The target is the CRISPR system CASCADE complex protein CasD, from Actinomycetota.

Target sequence: MSKMTVLLLKLAAPLQSWGASSRFTERTTRHEPSKSGVIGLLAAALGRRREDSVDDLAALRFAVRIDQPGSFMRDFQTEHTRKWDSDTRRFVFNESLSLSKRDYLSDAVFVAALEGDEDLLAECAEALHHPAFPLFLGRRSCPPSTQVYLGLVDGPMMEALADIPWQATERHWNYAYRFRGDKPKETVELKVVYEATEEQAACTLSETVRDVPLSFSQLKREYGWRTETTIRMAVKNSFWSSDDGRPASTSIASEHDPFAILEEGSE

Starting nanobody (VHH) binder, numbered sequentially rather than by an antibody scheme: EVQLVESGGGLVQAGGSLRLFCAASGFKFRLYDMAWLRQAPGKRREWVALITFDGDTYYADSVKDRFTISRDNAKNTVSLQMNSLKPEDTAIYFCARVFFNKVLLWGQGTQVTVSS

Folding the sequences together gives this model.
Amino acid sequence: MSKMTVLLLKLAAPLQSWGASSRFTERTTRHEPSKSGVIGLLAAALGRRREDSVDDLAALRFAVRIDQPGSFMRDFQTEHTRKWDSDTRRFVFNESLSLSKRDYLSDAVFVAALEGDEDLLAECAEALHHPAFPLFLGRRSCPPSTQVYLGLVDGPMMEALADIPWQATERHWNYAYRFRGDKPKETVELKVVYEATEEQAACTLSETVRDVPLSFSQLKREYGWRTETTIRMAVKNSFWSSDDGRPASTSIASEHDPFAILEEGSE
Amino acid sequence: EVQLVESGGGLVQAGGSLRLFCAASGFKFRLYDMAWLRQAPGKRREWVALITFDGDTYYADSVKDRFTISRDNAKNTVSLQMNSLKPEDTAIYFCARVFFNKVLLWGQGTQVTVSS
Repeated sequence: MSKMTVLLLKLAAPLQSWGASSRFTERTTRHEPSKSGVIGLLAAALGRRREDSVDDLAALRFAVRIDQPGSFMRDFQTEHTRKWDSDTRRFVFNESLSLSKRDYLSDAVFVAALEGDEDLLAECAEALHHPAFPLFLGRRSCPPSTQVYLGLVDGPMMEALADIPWQATERHWNYAYRFRGDKPKETVELKVVYEATEEQAACTLSETVRDVPLSFSQLKREYGWRTETTIRMAVKNSFWSSDDGRPASTSIASEHDPFAILEEGSE
Repeated sequence: EVQLVESGGGLVQAGGSLRLFCAASGFKFRLYDMAWLRQAPGKRREWVALITFDGDTYYADSVKDRFTISRDNAKNTVSLQMNSLKPEDTAIYFCARVFFNKVLLWGQGTQVTVSS
């Protein structure tokens, strides 16, 4: 039996969409990545087709930290097919086919954690370096803007998440600091939504969501239920500088810069 | 068995060079960030250089432009090329597997002594 391991992912893009429900032409999004969405991302990296089993991936425990919540954006799109145009003798877009609403998260950054079998998670980590299929943060219009793989460490996943400094963009920090006048702090407090065990759910305020992927098949898409709970977590402010006790907008956090947080004598 | 084994330390005159090696075994080396740290007599451990899983490098100011960290994923090794050595570089040098601000695994260390 392999020891418990945590795979850590950075989910950052100008647009993301993590399906919550779909009815006719309306496609909504969660405020953060869904387990089913992240499992779908891993399945794509591994080269699994929609009819392939994801039971091993679905058994992983899931958490997501909200580093930059972004903004809701609703986009109206005309659903297009090609139609034969007898005048030009070629296929063209059918502009008036239908109108649909698509919800997106704009300028969001998340850190996801998956906890479980070491060999499975190492396979996922390797696949993320050379994905078999293109990776998307929900919809195909939402490719990641940065590398998705952050790291592979021992559990528990909440400690692993706490070790990652704030992953917000420099633009987000500059806006909060320079234009809103937020007081800079050495740490920031971030929301974490995690998949609760039955024991945790009995002791905390929690919600049940339909988000365990049982099948991605187009003929029989199925999702099971899981319980999730929210906590707040303090992490290091990657933009904080100790030079004079205030951050410099040019001192700089890298999205994967371990040097900014490496502490001498940390043991 | 998971382990890091350093080699290449020794005695060298100021201005000289040494190359340290770290052999990793028992884990999937290519997935991890690796680092060199050092501890001089009577001082706290300090980091020296870091190389990420995908090859980006970072250096302490005191060694920048003199030391070069590299990795060979095929051989599961990390090396540290140390040039223009100074007496203040005298220390025990440790190879480490790291994750952000944490050392996940320490090597045994190898002594580097730079004589004036």

All structures and outcomes here are computed predictions, plausible but not verified by measurement.

## Variant 1: Y58F and Y59A

In the binder's CDR2, Y58 rests against target P258, while Y59 only grazes target F259. Together, Y58F and Y59A are predicted to be neutral, so the starting design remains the current lead. F58 spreads across target H256, D257, P258 and F259, and A59 stays peripheral. Neither tyrosine appears essential.

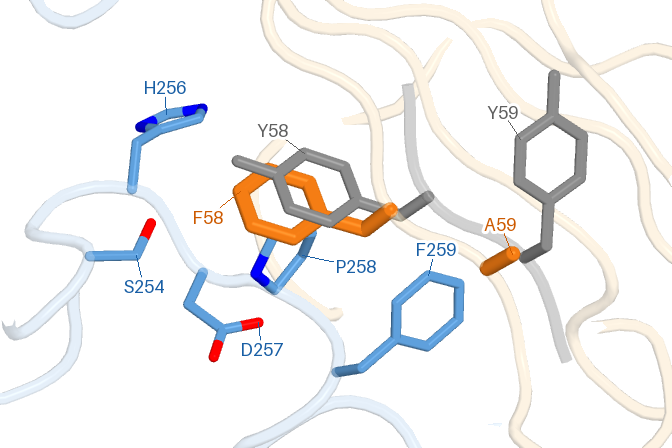
Y58F and Y59A near target H256, P258 and F259, with old side chains gray, new ones orange and target residues blue. Dashes in these pictures mark polar contacts in a single prediction; the text counts only contacts that most of the models share.

## Variant 2: L31F and F53Y

L31F enlarges a CDR1 leucine that sits against helical target residues A122, A125 and E126 and makes a backbone hydrogen bond to target Y149. F53Y adds a hydroxyl to a CDR2 ring touching target H129, Q147 and Y149. Predicted binding is far weaker, and both edits are dropped. The model cannot place the binder reliably. Crowding at either site could be responsible.

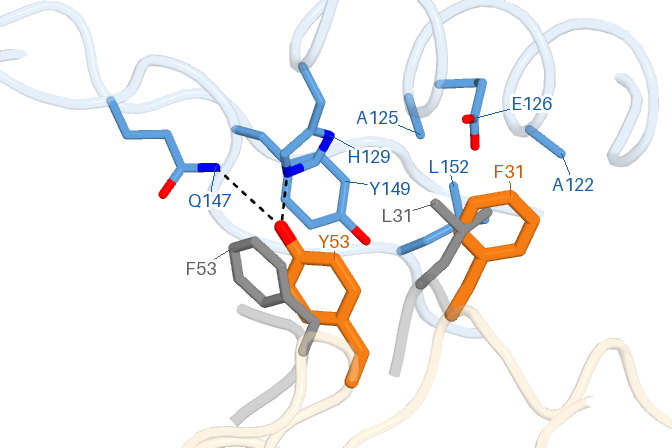
L31F and F53Y with target A122, A125, E126, H129 and Y149.

## Variant 3: L50F and Y58L

L50F and Y58L exchange aliphatic and aromatic character at two CDR2 positions that contact target P258. Predicted affinity is essentially unchanged, and the current lead stays. Neither new side chain keeps a consistent target contact, which suggests that the original contacts with P258 contribute little.

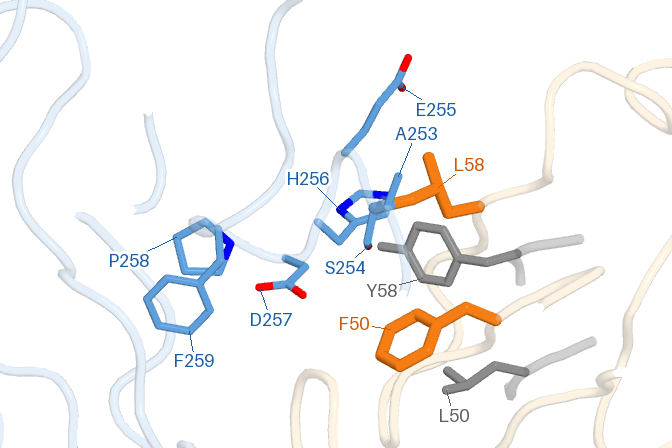
L50F and Y58L beside the target stretch from A253 to F259.

## Variant 4: Y58N and F100M

Y58N removes the ring lying on target P258. F100M puts a flexible chain in place of a CDR3 ring that meets target I164, P165 and H256. The variant underperforms in silico and is set aside. N58 touches target F259, while M100 keeps target P165 and H256 but loses I164. Since position 58 tolerates other edits, that lost hydrophobic contact is the likelier cause, though it is not isolated.

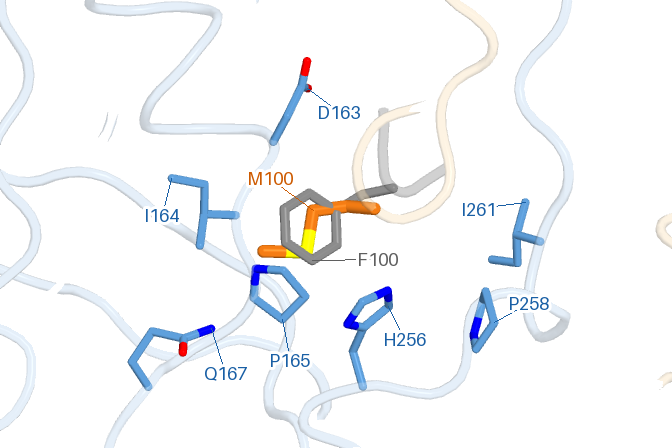
F100M with target I164, P165 and H256.

## Variant 5: Y32F and D54T

Y32F removes a hydroxyl from a CDR1 residue that brushes target L152, and D54T removes a CDR2 charge at the edge of target Q147. The variant is about as likely to bind as the current lead, by the model, and is not adopted. Both new residues remain marginal to the interface, which may explain the tolerance. Elsewhere, binder L50 gains contact with target F259.

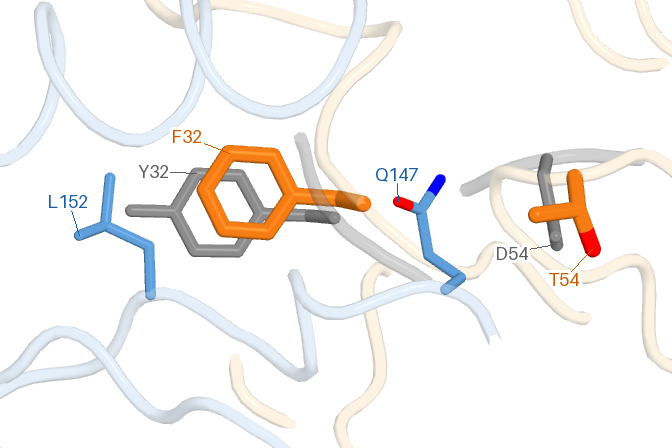
Y32F and D54T with target L152 and Q147.

## Variant 6: L31F and N101L

L31F again replaces the leucine against target A122, A125 and E126. N101L changes a CDR3 asparagine with only glancing contacts to target D163, K236 and I261 to E263. Predicted affinity decreases sharply, and the pair is discarded. No dependable binding geometry emerges. The edit shared with variant 2 hints that the target helix leaves too little room for a ring at binder position 31.

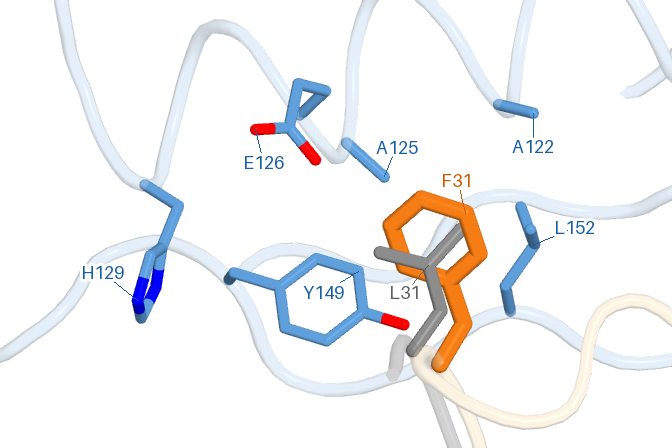
L31F with target A122, A125, E126 and Y149.

## Variant 7: L50S and K102G

L50S places a small polar residue where leucine touches target P258. K102G removes the CDR3 lysine that forms a salt bridge with target D163. The combination is predicted to be strongly deleterious and is not kept. Its contacts are too uncertain to describe, but losing the charge pair, loosening the loop with glycine or removing hydrophobic surface could each contribute.

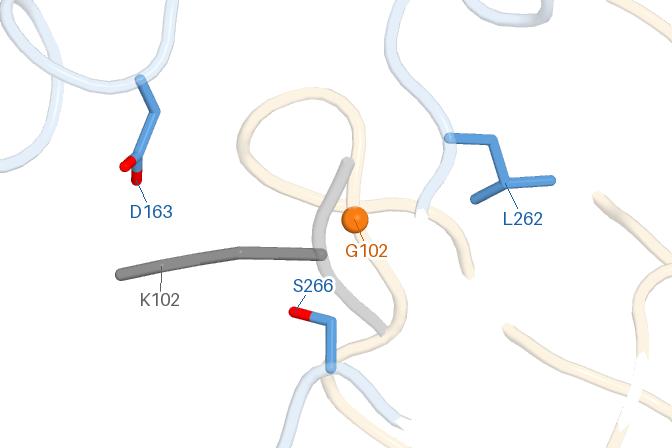
Overlay of K102G with target D163, L262 and S266.

## Variant 8: L50W and F100L

L50W adds bulk beside target P258, and F100L removes the ring against target I164, P165 and H256. By the model, this variant is much less likely to bind, so the current lead holds. The binder has no well-defined placement. Tryptophan may be too large even where phenylalanine is tolerated, or leucine may cover the target's I164 and P165 surface poorly.

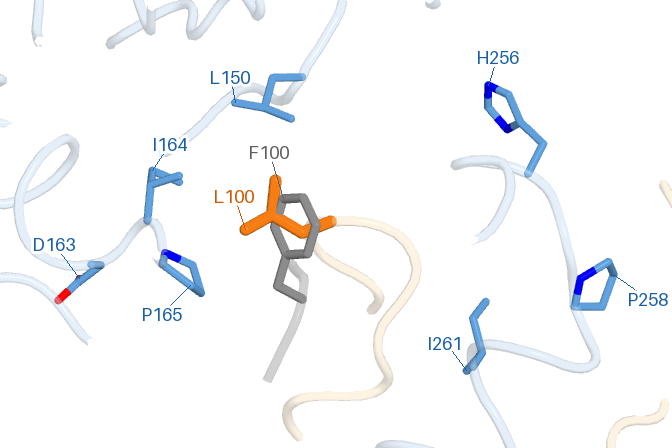
F100L with target I164, P165, H256 and P258.

## Variant 9: F100Y and K102T

F100Y adds a hydroxyl to the ring on target I164, P165 and H256, while K102T removes the charge paired with target D163. The variant underperforms by a wide margin in silico and is dropped. Its interface is unresolved. As in variant 7, the missing salt bridge is a plausible cause, although burying a hydroxyl on a nonpolar surface could also be costly.

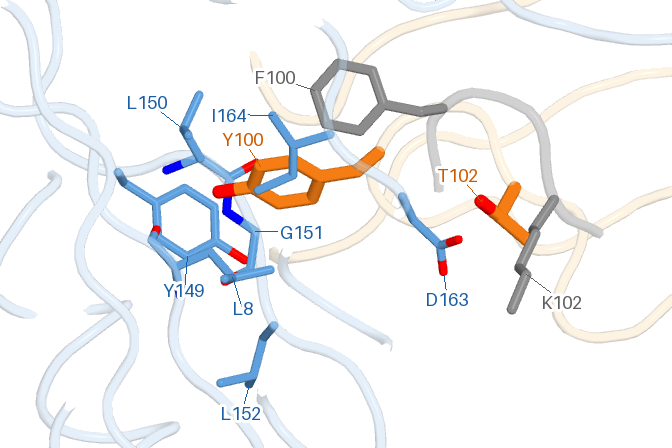
Overlay of F100Y and K102T with target L8, D163 and I164.

## Variant 10: L50V and T52H

In CDR2, L50V shortens the side chain on target P258, and T52H enlarges one that skims target H256. Predicted affinity increases, and this variant becomes the current lead. V50 contacts both target P258 and F259, whereas H52 has no persistent partner at this stage. A compact, branched valine may suit this hydrophobic helical patch, but the effects of the two edits cannot be separated.

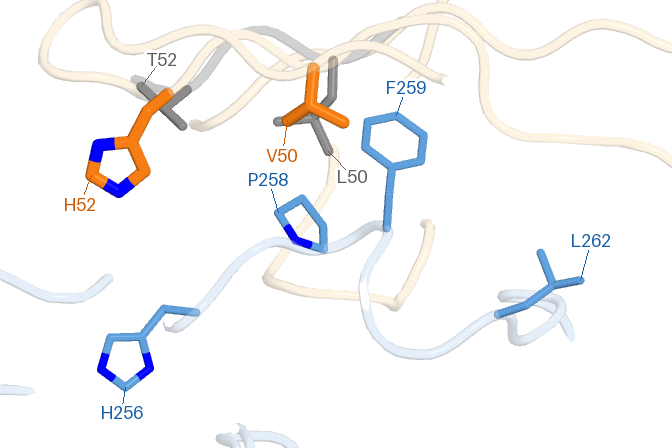
L50V and T52H with target H256, P258 and F259.

## Variant 11: F53I and F99N

F53I removes the ring against target H129, Q147 and Y149. F99N puts a small amide where a CDR3 phenylalanine nestles among target L8, V153 and I164. Predicted binding is much weaker than for the current lead, and neither edit is retained. The model finds no convincing complex. Asparagine is probably a poor match for that aliphatic cluster, and the lost CDR2 ring may add to the cost.

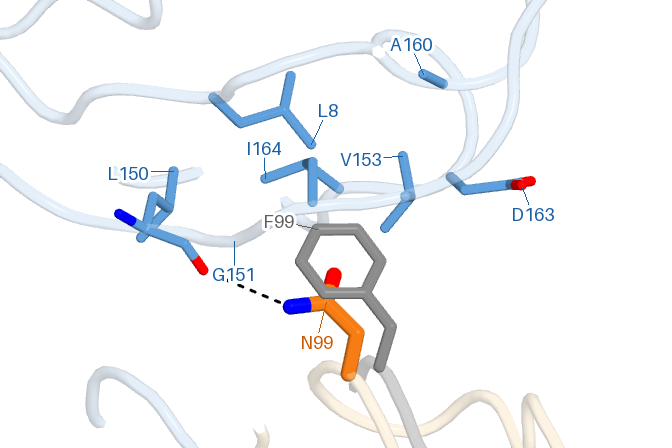
F99N with target L8, V153 and I164.

## Variant 12: Y32F and F99Y

Y32F takes the hydroxyl from a ring that now rests on target L152, and F99Y adds one to the ring among target L8, V153 and I164. The pair is predicted to be deleterious and is not carried forward. F32 only brushes target L152. Y99 keeps its hydrophobic partners, touches target D163 and hydrogen-bonds to the backbone of target A160. That bond may not repay the cost of stripping water from the hydroxyl. Y32F appears harmless in variant 5, but here it has more contact to lose.

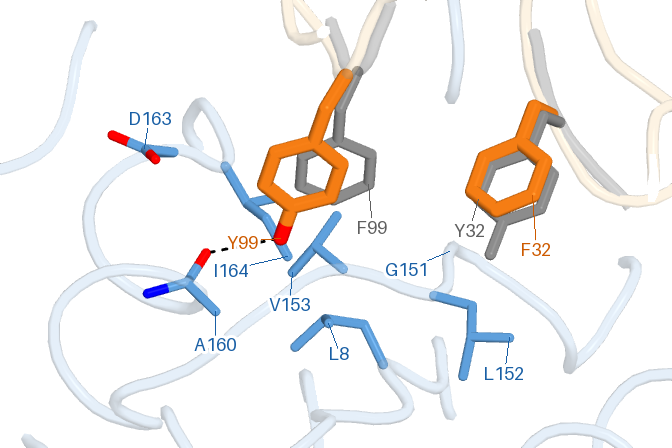
F99Y and Y32F with target L8, L152, V153, A160 and I164.

## Variant 13: V50L and F100I

V50L restores leucine where valine meets target P258 and F259, and F100I replaces the ring on target I164 and P165. A large decrease in predicted affinity leaves the current lead in place. No reliable contacts can be assigned. Because leucine at position 50 supports a defined interface in the starting design, suspicion falls mainly on isoleucine, whose branched shape may not substitute for a flat ring.

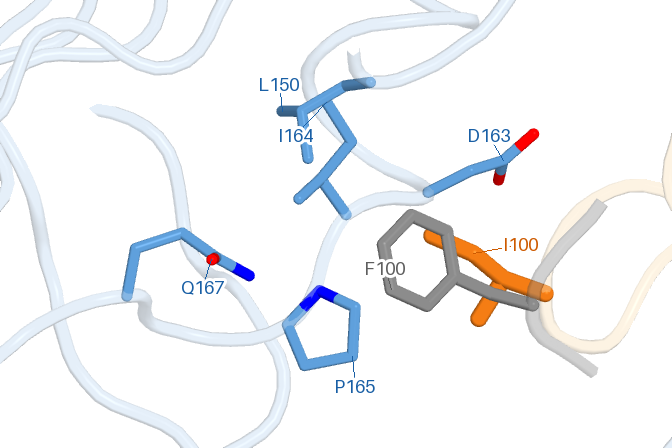
F100I with target D163, I164 and P165.

## Variant 14: V50M and F99K

V50M lengthens the side chain on target P258 and F259. F99K introduces a charge where phenylalanine contacts target L8, V153 and I164. The model rates the variant far less likely to bind, and it is discarded. Its binding mode is uncertain. Burying lysine among nonpolar residues would be unfavorable, in line with the other polar replacements of F99, although methionine may also contribute.

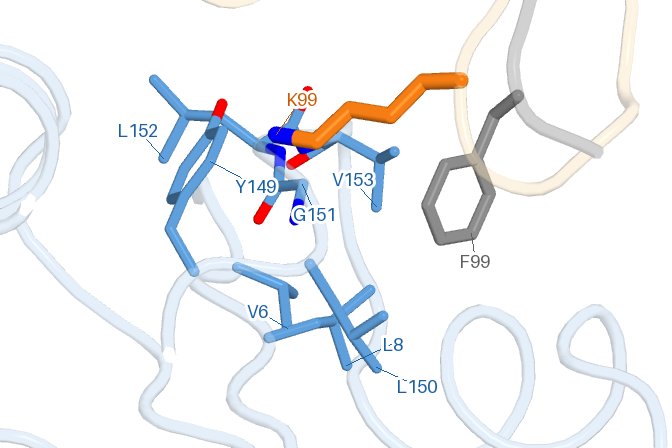
Overlay of F99K with target V6, L8 and V153.

## Variant 15: K28R and L104Q

K28R alters a CDR1 lysine that lies along target A122 and E126 and forms a salt bridge with the latter. L104Q makes a CDR3 residue on the fringe of target V153 polar. The variant outperforms the current lead in silico and replaces it. R28 keeps the A122 contact and the salt bridge, Q104 lightly touches target L152 and V153, and binder Y58 loses a contact with target D257. These contacts do not readily explain the gain.

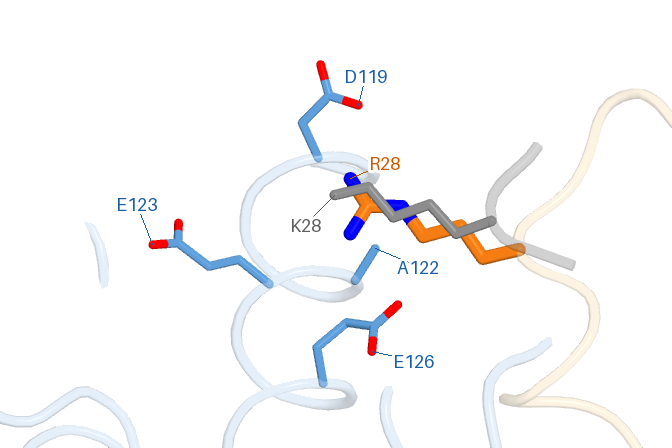
K28R with target D119, A122, E123 and E126.

## Variant 16: Y32S and F100L

Y32S removes the ring on target L152, and F100L removes the one on target I164 and P165. Predicted binding is far weaker, so the current lead is unchanged. The model settles on no clear arrangement. The outcome fits a preference for phenylalanine at position 100, though the lost tyrosine packing may matter too.

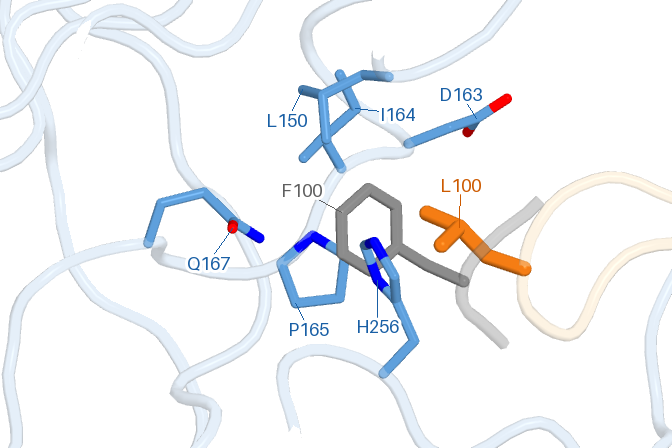
F100L with target I164, P165, Q167 and H256.

## Variant 17: N101S and K102R

In CDR3, N101S shortens a residue that scarcely reaches target K236. K102R changes the lysine that lies against target D163 and pairs with its charge. Predicted affinity increases, making this variant the current lead. S101 has no consistent contact, while R102 keeps the salt bridge, rests on target V153 and D163, and hydrogen-bonds to the backbone of target D154. Binder R28, Y58 and Q104 also gain packing against target E126, D257 and V153, respectively. Arginine's broad guanidinium group probably helps by engaging several partners at once, but serine may also influence the loop's shape.

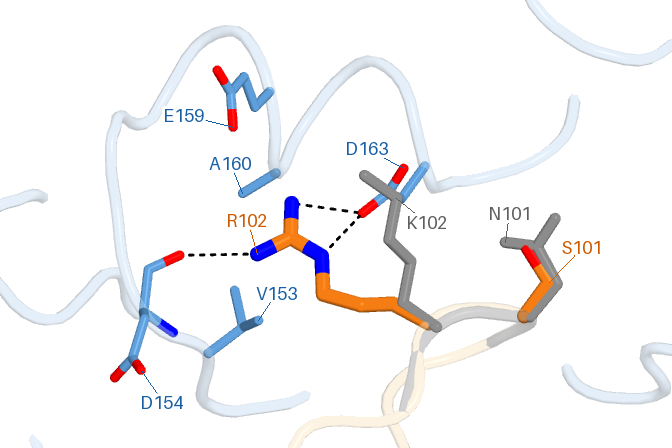
Overlay of K102R and N101S with target V153, D154 and D163.

## Final design

Variant 17 is the best design overall, with far stronger predicted binding than the start and a confidently modelled interface. It carries K28R, L50V, T52H, N101S, K102R and L104Q.

Final sequence: EVQLVESGGGLVQAGGSLRLFCAASGFRFRLYDMAWLRQAPGKRREWVAVIHFDGDTYYADSVKDRFTISRDNAKNTVSLQMNSLKPEDTAIYFCARVFFSRVQLWGQGTQVTVSS

Two residues that make little contact when introduced are engaged in this complex: binder H52 hydrogen-bonds to target H256, and binder Q104 to the backbone of target L152. Binder R28 lies against target A122 and E126, while the salt bridge to E126 comes from binder R30.

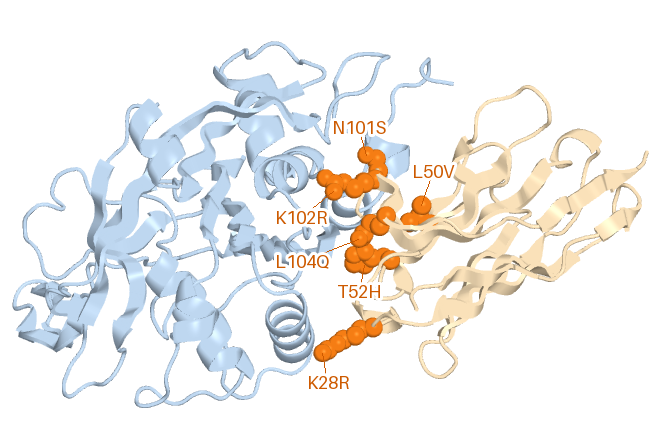
The whole final complex, with the target pale blue, the binder pale orange and side chains that differ from the start as orange spheres.

## What the predictions favor against CasD

Because every variant pairs two edits, preferences at single positions are inferences. The clearest is for phenylalanine at binder positions 99 and 100, covering target L8, V153, I164 and P165. Beside this hydrophobic core, the predictions favor a positive charge at binder position 102, preferably arginine, facing target D163. Glutamine at position 104 can reach the neighboring target strand's backbone.

In CDR1, the favored arrangement is leucine at 31, arginines at 28 and 30 near target E126, and an aromatic residue at 32 on target L152. Binder F53 covers target H129, Q147 and Y149. Binder W47, V50, H52, Y58 and A60 meet the target segment from H256 to L262, where valine at 50 with histidine at 52 is preferred and position 58 tolerates other hydrophobic residues.

The predictions argue against polar or charged residues at binder position 99, any tested replacement of F100 or F53, a phenylalanine at 31, and loss of the charge at 102. They favor keeping the hydrophobic core intact and refining the residues around it.